# Minibinder variants against a Bacillota bS18 acetyltransferase

The target was [ribosomal protein bS18]-alanine N-acetyltransferase from Bacillota.

Target sequence: MIFKEMKDTDLVRVLELEQACFKQPWLEKDCLYELNENPFSHGWILLDEDTIVGYAFLWETFEMAQLARIGVDPNLRKRGYGKELMMYLFDRAREVACEYMTLEVRASNEAALNLYQKMGFIQVNVSKSYYPDGEDAIVMTLAL

Starting binder sequence: MKTNYEIVEGAISEVLKRFMAGQGTFTEEEVEAIIRKHADDVEPALDEVLEIVKDLEKNREPAI

A model of the two together, with the target as the first chain:
Amino acid sequence: MIFKEMKDTDLVRVLELEQACFKQPWLEKDCLYELNENPFSHGWILLDEDTIVGYAFLWETFEMAQLARIGVDPNLRKRGYGKELMMYLFDRAREVACEYMTLEVRASNEAALNLYQKMGFIQVNVSKSYYPDGEDAIVMTLAL
Amino acid sequence: MKTNYEIVEGAISEVLKRFMAGQGTFTEEEVEAIIRKHADDVEPALDEVLEIVKDLEKNREPAI
Repeated sequence: MIFKEMKDTDLVRVLELEQACFKQPWLEKDCLYELNENPFSHGWILLDEDTIVGYAFLWETFEMAQLARIGVDPNLRKRGYGKELMMYLFDRAREVACEYMTLEVRASNEAALNLYQKMGFIQVNVSKSYYPDGEDAIVMTLAL
Repeated sequence: MKTNYEIVEGAISEVLKRFMAGQGTFTEEEVEAIIRKHADDVEPALDEVLEIVKDLEKNREPAI
């Protein structure tokens, strides 16, 4: 497994993963904004045998890291890639002196909630009707 | 004297703290008030902070 900083040339595959992972995928312009225009956002890819199997966008400001987006190829889940990518992101955040990481997750996403809880994230808030379909987001944090 | 980058970073840090506390959207008036905590003149940072706030308000969710 190899981790690399995402580049514009990775977006063909990243956008394929976005469409496979989400009902409302980010668009190419959204990813390009994160890579080239948002000074706090960093894109990361996970490769296994030269194939991009996962990706993330992580914001870093002062003491806080904010997980903006993370996806793993749905055909390759339950192989530890999500955990490995998250652990890599913790290391990225620690290297720039972030003290904690926050994220949002659908209240209905039991698989992600369970994974985050096992990794030590705790719920600190609920963002009511955060998602476009009216679903609440669970706001979670992890001390780094 | 803070650079414009430092003003934008300070504003976005406060926005993220409010976002973590459950505030999912921000008005332009709120963003201006936040920037004013870091600079007397909001105009040099305003458009960049507003664009980043708009980007923050996109759906954040995992697929892992």

All structures were computed, and the effect of each mutation was inferred from those predictions rather than measured.

1. Mutating Ala63 to Gln, in the binder's C-terminal strand, was predicted to impair binding. Glutamine kept alanine's contacts with target Cys21 and Phe22 and its backbone hydrogen bonds to Ile70, Val72 and Arg77. The longer side chain added nothing, and binder Glu61 lost contact with target Tyr131, which may explain the cost. The starting design remained the template, the best design so far and the basis of the next variant.

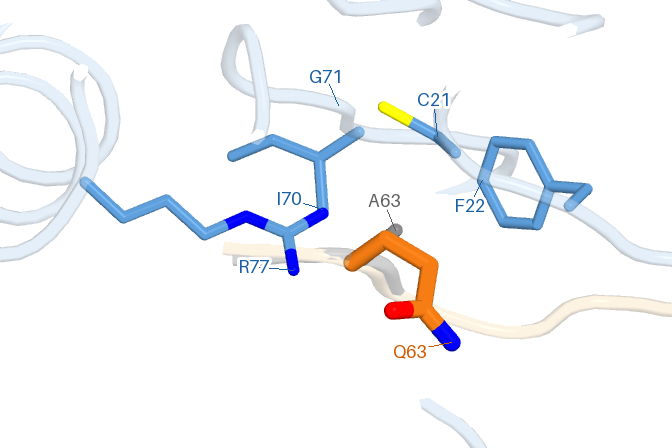
Ala63 to Gln near target Cys21, Phe22 and Arg77, with the old side chain gray, the new one orange and target residues blue. Each close-up shows one of several predicted models, with close polar atoms joined by dashes; only those that persist from model to model count as bonds in the text.

2. Glu61 to Ile, in the same strand, was disfavored by the calculation. Glutamate had formed a salt bridge with target Arg106 and rested against Phe22 and Tyr131, whereas isoleucine retained only Tyr131. Nearby, binder Arg60 and Ala63 lost backbone hydrogen bonds to target Tyr130 and Arg77, respectively. An acidic group probably helped anchor this segment, and Glu61 was kept.

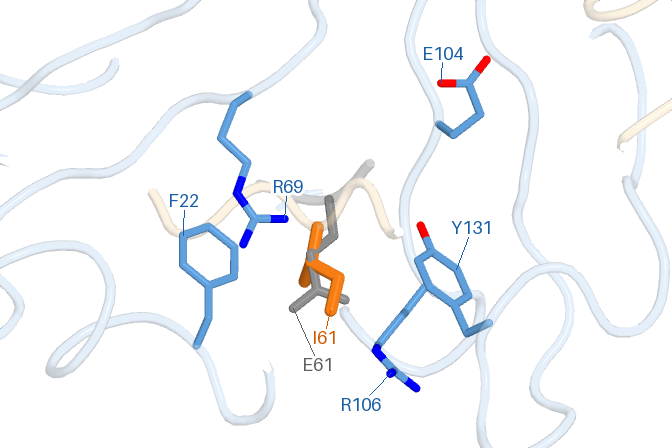
Glu61 to Ile beside target Phe22, Arg106 and Tyr131.

3. Gly24 to Gln, in the loop after the binder's first helix, was predicted to improve binding. Glycine had only grazed target Ser127, but glutamine reached Tyr130 and hydrogen-bonded to the backbone of Lys128. Contacts shifted elsewhere too: binder Lys58 traded its salt bridge with target Asp30 for a hydrogen bond to that residue's backbone. Extending the interface onto the target loop was the likely benefit. This variant became the template.

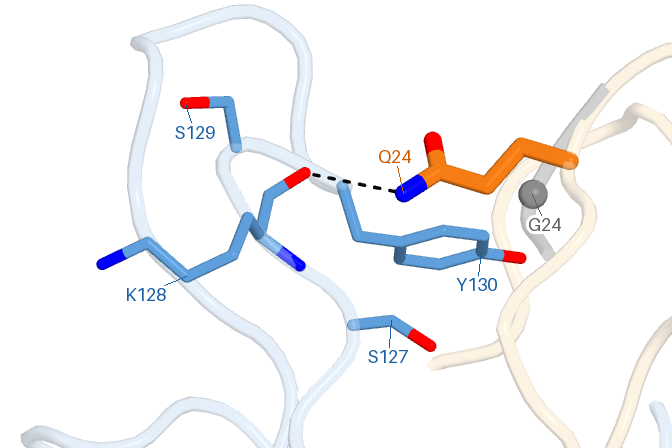
Gly24 to Gln alongside target Ser127, Lys128 and Tyr130.

4. The calculation strongly disfavored Asp55 to Leu, in the binder's third helix. Aspartate had lain against target Tyr33, near the like charge of Glu34. Leucine removed that repulsion and touched Tyr33, Glu34 and Trp59. However, binder Lys58 switched its salt bridge from target Glu34 to Asp30, and binder Arg60 lost contact with target Trp59. Disturbing these neighbors may have outweighed the added hydrophobic contact. Asp55 stayed.

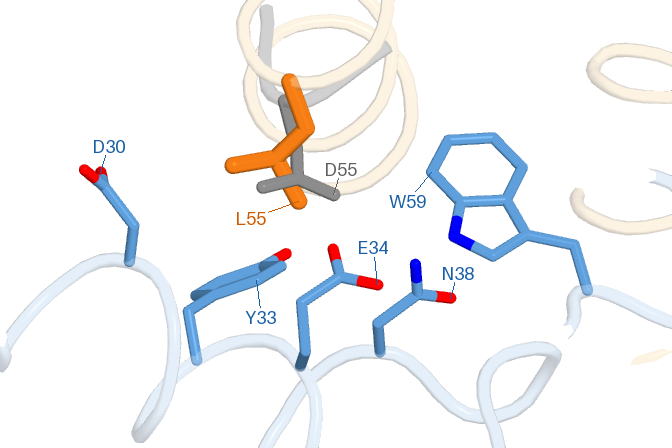
Asp55 to Leu among target Tyr33, Glu34 and Trp59.

5. Ile64 to Trp, at the binder's C terminus, was predicted to be deleterious. Isoleucine occupied a largely hydrophobic pocket formed by target Ile70, Val72, Gly82, Leu115 and Tyr116. Tryptophan kept all of these and added Met86, so the contacts alone did not explain the result. The rigid indole may have been too bulky, and the template was unchanged.

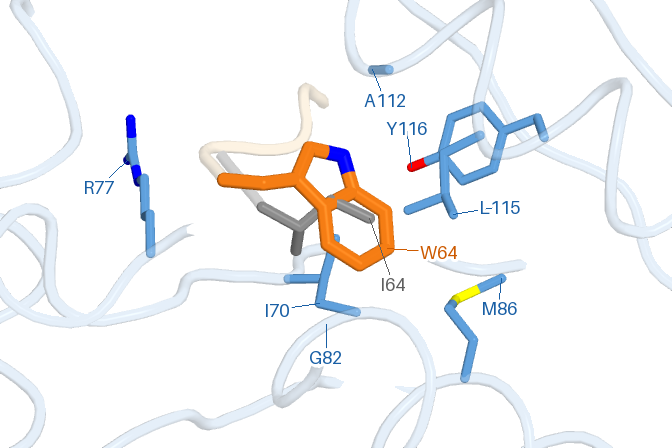
Ile64 to Trp with target Ile70, Met86, Leu115 and Tyr116.

6. Leu16 to Tyr, in the binder's first helix, was predicted to diminish binding. Leucine sat against target Trp59 and Met64. Tyrosine kept Met64, reached Gln66 and hydrogen-bonded to Thr102 and Glu104, but left Trp59. The new bonds apparently did not repay the lost hydrophobic contact and the cost of taking a hydroxyl out of water. Leu16 was retained.

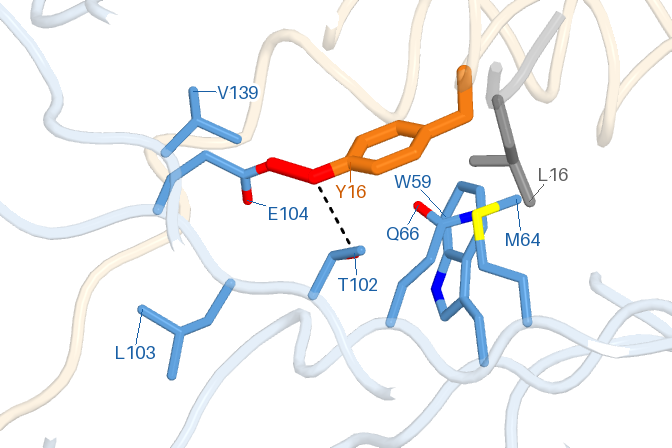
Leu16 to Tyr near target Trp59, Met64, Thr102 and Glu104.

7. Glu9 to Phe in the first helix, combined with Asn59 to Val in the loop before the binder's strand, was predicted to impair binding severely. Phenylalanine still touched target Phe40, Thr61 and Phe62 but lacked glutamate's hydrogen bond to the Phe62 backbone. Valine preserved the backbone hydrogen bonds to target Trp26 and Arg69 and added contact with Tyr131. Binder Tyr5 also came away from target Phe40. Neither mutation could be blamed alone, and both were dropped.

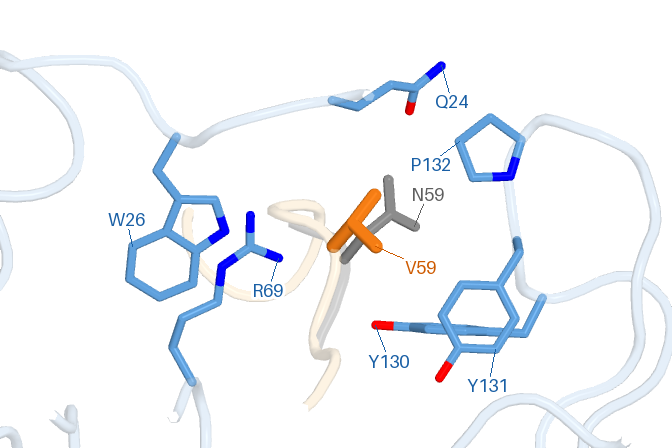
Asn59 to Val with target Trp26, Arg69, Tyr131 and Pro132.

8. Changing binder Gln24 to Leu was predicted to be neutral. Leucine lost the hydrogen bond to the backbone of target Lys128 but stayed against Tyr130. This suggested that glutamine's advantage over glycine came more from covering the tyrosine than from the hydrogen bond. The template kept Gln24.

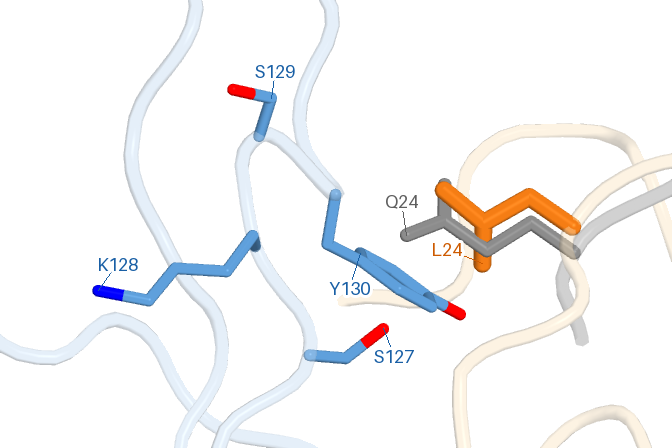
Gln24 to Leu beside target Lys128 and Tyr130.

9. Leu16 to Pro, in the binder's first helix, was strongly disfavored by the calculation. The variant could not be placed reliably on the target, so its contacts were unknown. Proline lacks the backbone NH that a helix needs, and it probably distorted this one while removing the side chain that met target Trp59 and Met64. It was not carried forward.

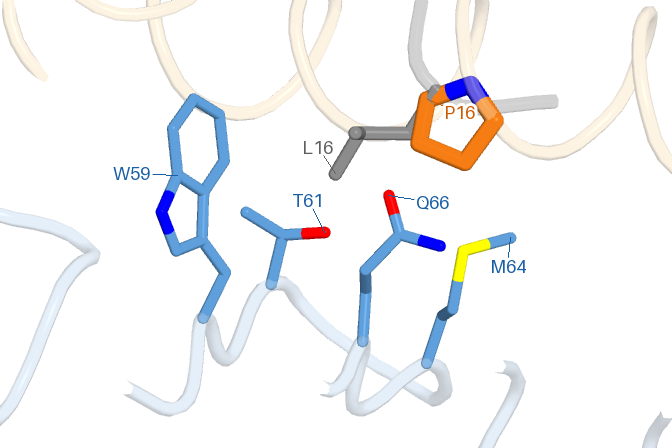
Leu16 to Pro, with the variant laid onto the template's pose, near target Trp59 and Met64.

10. Glu9 to Met together with Arg60 to Ser, in the loop before the binder's strand, was predicted to be highly deleterious. Methionine kept glutamate's neighbors but lost the hydrogen bond to the backbone of target Phe62. Arginine had spanned target Trp59 and Ala68; the short serine left Trp59, although it gained hydrogen bonds to Glu104 and Tyr130. Binder Asn59 also lost its backbone bond to target Trp26. A loosened loop was one possible cause, but the mutations were not separated. Neither was kept.

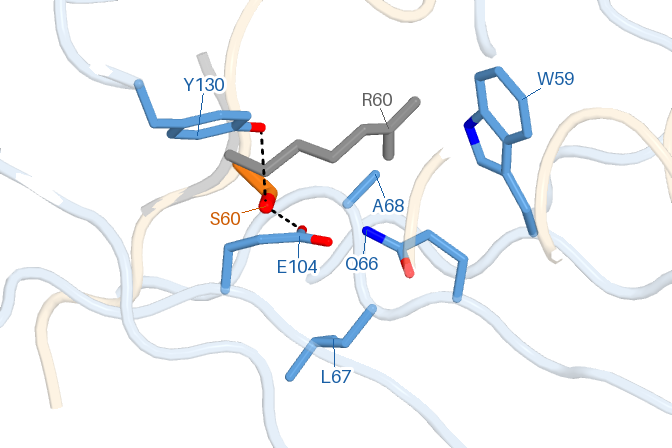
Arg60 to Ser among target Trp59, Ala68, Glu104 and Tyr130.

11. Pro62 to Ala, in the binder's strand, was predicted to boost binding. Proline had touched target Val105 and Tyr116. Alanine contacted Leu103 and Tyr116 and formed a backbone-to-backbone hydrogen bond with Glu104. Binder Glu61 gained similar bonds with target Ala68 and Ile70, though binder Ala63 lost its bond with target Val72. Restoring the backbone NH and removing the ring probably let the strand pair better with the target's strands. This variant became the template.

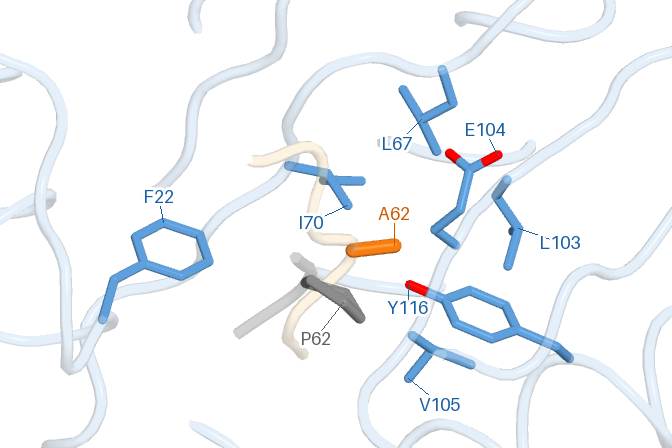
Pro62 to Ala with target Leu103, Glu104, Val105 and Tyr116.

12. Val8 to Met, in the binder's first helix, was neither favored nor disfavored by the calculation. Both side chains leaned on target Phe40, suggesting that a longer nonpolar group served about as well against this ring. Val8 remained in the template.

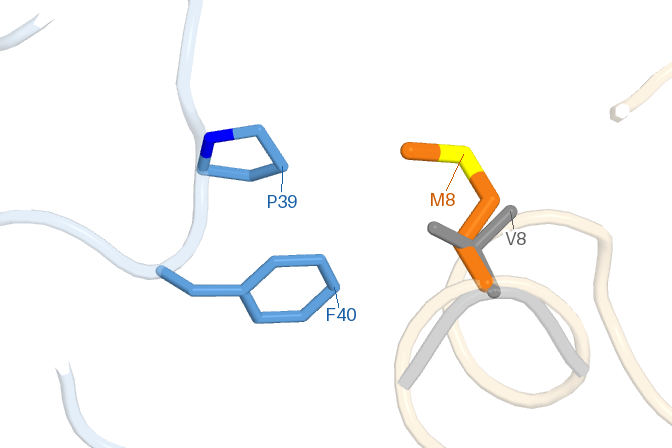
Val8 to Met next to target Pro39 and Phe40.

13. Pairing Glu9 to Met with Glu48 to Lys, in the binder's third helix, was predicted to diminish binding. Methionine again lacked the hydrogen bond to the backbone of target Phe62. Binder Glu48 had hardly reached target Pro39, while lysine hydrogen-bonded to the backbone of target Glu37. Binder Tyr5 lost target Phe40, and binder Phe19 lost target Glu104 and Tyr130, so the first helix may have been less well seated. Either mutation could have contributed, and neither was adopted.

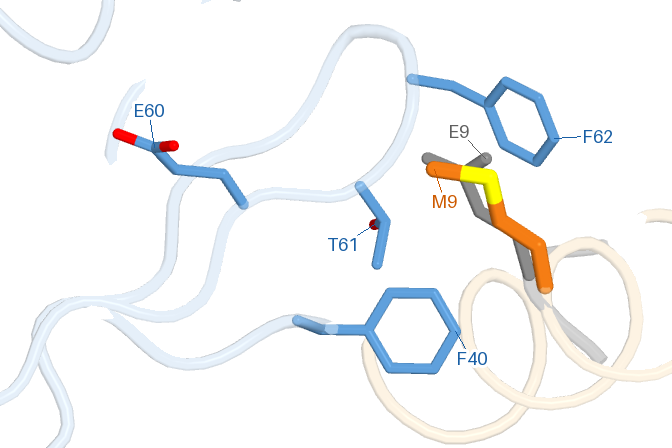
Glu9 to Met near target Phe40, Thr61 and Phe62.

14. Ile52 to Leu in the binder's third helix, with Glu61 to Asp in its strand, was predicted to be neutral. Leucine stayed on target Phe40 and exchanged Trp59 for Tyr33 and Asn38. Aspartate lost the backbone bonds with target Ala68 and Ile70 but kept Phe22, Tyr131 and the Arg106 salt bridge. This fitted a need for negative charge at position 61, although the mutations might have offset each other. The template did not change.

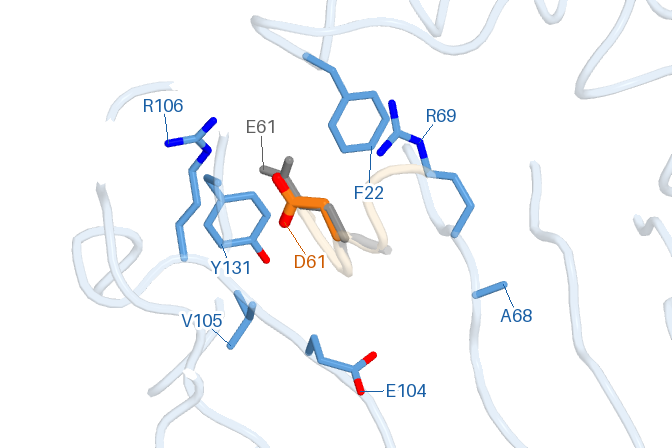
Glu61 to Asp beside target Phe22, Arg106 and Tyr131.

15. The calculation disfavored Lys58 to Leu, in the loop after the binder's third helix, combined with Ala62 to Ile. Leucine still touched target Trp26 and Asp30 but lost the salt bridge with Glu34 and the hydrogen bond to the Asp30 backbone. Isoleucine added contacts with target Leu67 and Ile70 but lost the backbone bond with Glu104. The missing charge, poorer strand pairing or both could have been responsible. Lys58 and Ala62 were retained.

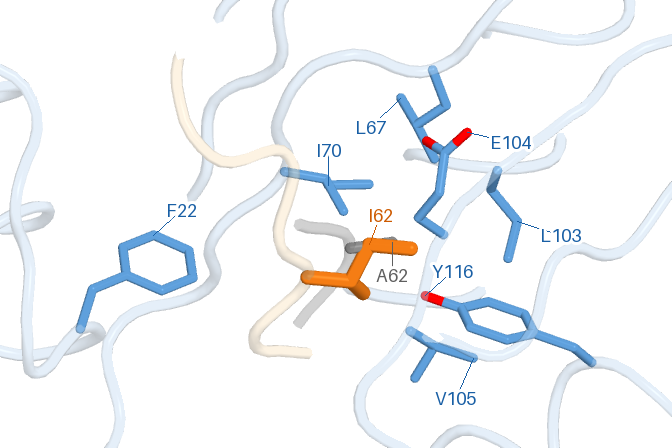
Ala62 to Ile among target Leu67, Ile70, Leu103 and Glu104.

16. Mutating binder Val8 to His was predicted to diminish binding greatly. Valine had rested on target Phe40, but histidine made no consistent contact. The adjacent binder Glu9 also lost target Phe40, Thr61 and its hydrogen bond to the Phe62 backbone. Since methionine had been tolerated, the polarity or shape of the imidazole was a likelier cause than length. The mutation was dropped.

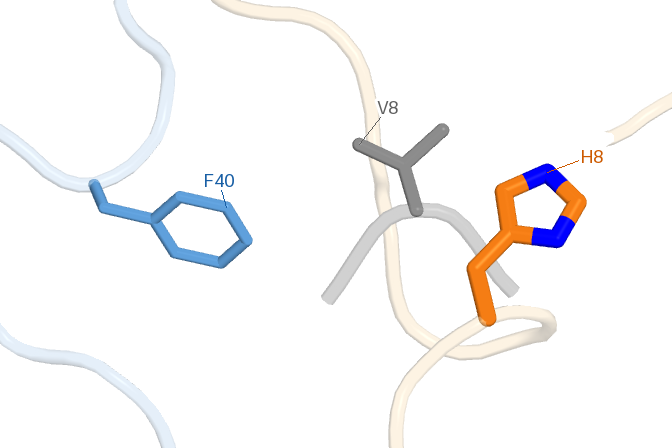
Val8 to His next to target Phe40.

17. Ser13 to His and Met20 to Val, both in the binder's first helix, were together predicted to be beneficial. Serine had touched only target Phe62, whereas histidine also reached Thr61 and Glu63 and hydrogen-bonded to the latter. Valine kept methionine's contact with target Thr102 and its backbone bond to Asn125, and added Met64. Both plausibly tightened the fit of the helix, but their shares could not be separated. This variant became the template.

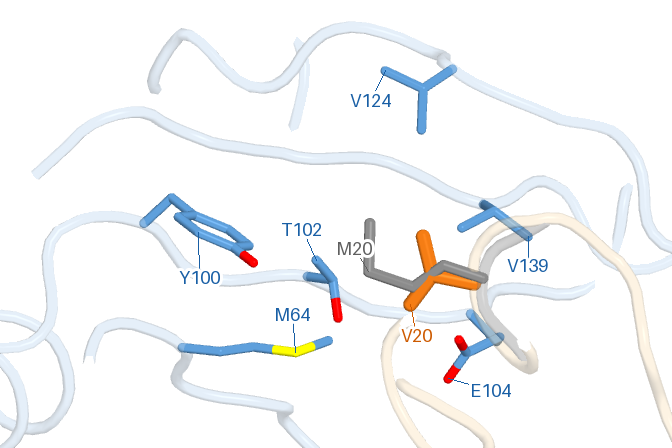
Met20 to Val with target Met64, Tyr100 and Thr102.

18. Asn59 to Ile with Arg60 to Tyr, in the loop before the binder's strand, was predicted to be highly deleterious. No dependable bound arrangement emerged. In the template, the backbone of these residues hydrogen-bonded to target Trp26, Arg69, Tyr130 and Tyr131. A branched side chain beside a bulky ring may have been incompatible with that loop shape. Neither mutation was carried forward.

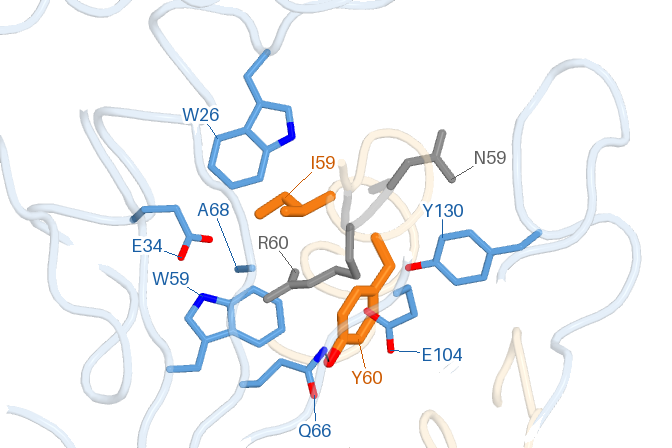
Asn59 to Ile and Arg60 to Tyr with target Trp26, Trp59, Ala68 and Tyr130.

19. Ile52 to Ser and Leu56 to Tyr, both in the binder's third helix, were together predicted to impair binding severely. Serine gave up isoleucine's contacts with target Asn38, Phe40 and Trp59 for a hydrogen bond to Tyr33. Tyrosine kept leucine's contact with target Trp59 and hydrogen-bonded to Asn38, while binder Ile12 lost target Trp59. Poorer nonpolar coverage of the aromatic patch was a likely cause, though neither mutation was tested alone. The template was unchanged.

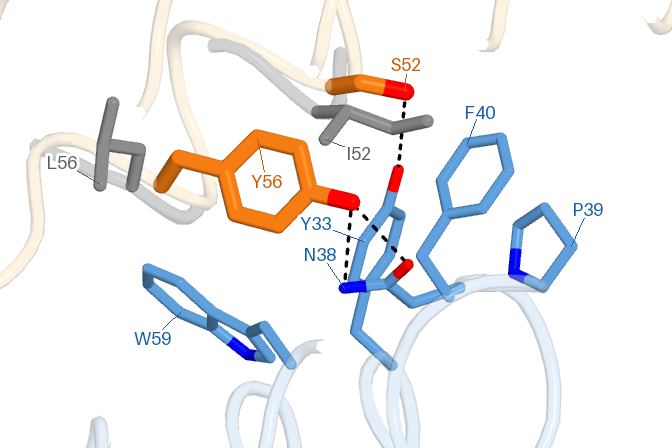
Ile52 to Ser and Leu56 to Tyr near target Tyr33, Asn38, Phe40 and Trp59.

The best design overall was variant 17, which carried Ser13 to His, Met20 to Val, Gly24 to Gln and Pro62 to Ala. The calculation strongly favored it over the starting design, and its interface was predicted with confidence.

Final binder sequence: MKTNYEIVEGAIHEVLKRFVAGQQTFTEEEVEAIIRKHADDVEPALDEVLEIVKDLEKNREAAI

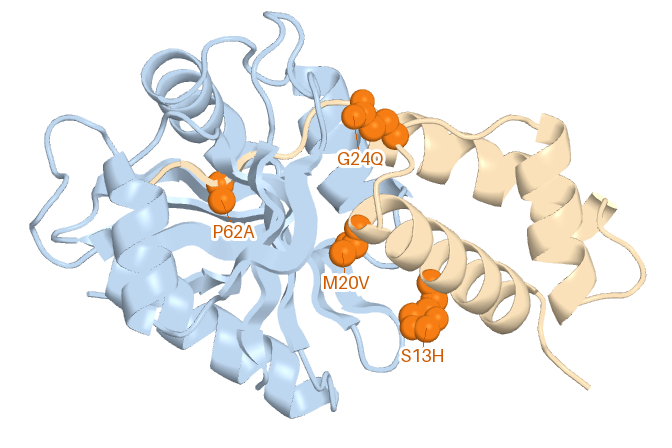
The final complex, with the target pale blue, the binder pale orange and the side chains that differ from the start as orange spheres.

The predictions favored nonpolar coverage of target Phe40, Trp59 and Met64, supplied by binder Val8, Ile12, Leu16, Val20, Ile52 and Leu56. At the edges of that patch, they favored binder His13 against target Glu63, tested only alongside Val20, and a residue at position 24 long enough to reach target Tyr130, either glutamine or leucine.

Toward the binder's C terminus, they favored an acidic residue at position 61 facing target Arg106, alanine at 62 with its backbone free to pair with target Glu104, a small residue at 63, and isoleucine over tryptophan at 64. Binder Asp55 was preferred to leucine despite a nearby like charge. Binder Glu9, Lys58, Asn59 and Arg60 also appeared worth keeping, although they were only changed in double mutants.

The calculations argued against proline at positions 16 and 62, polar groups in place of the aliphatic residues covering the aromatic patch, and extra bulk in the last residues. New hydrogen bonds or additional contacts often failed to improve predicted binding when they displaced hydrophobic packing or backbone pairing.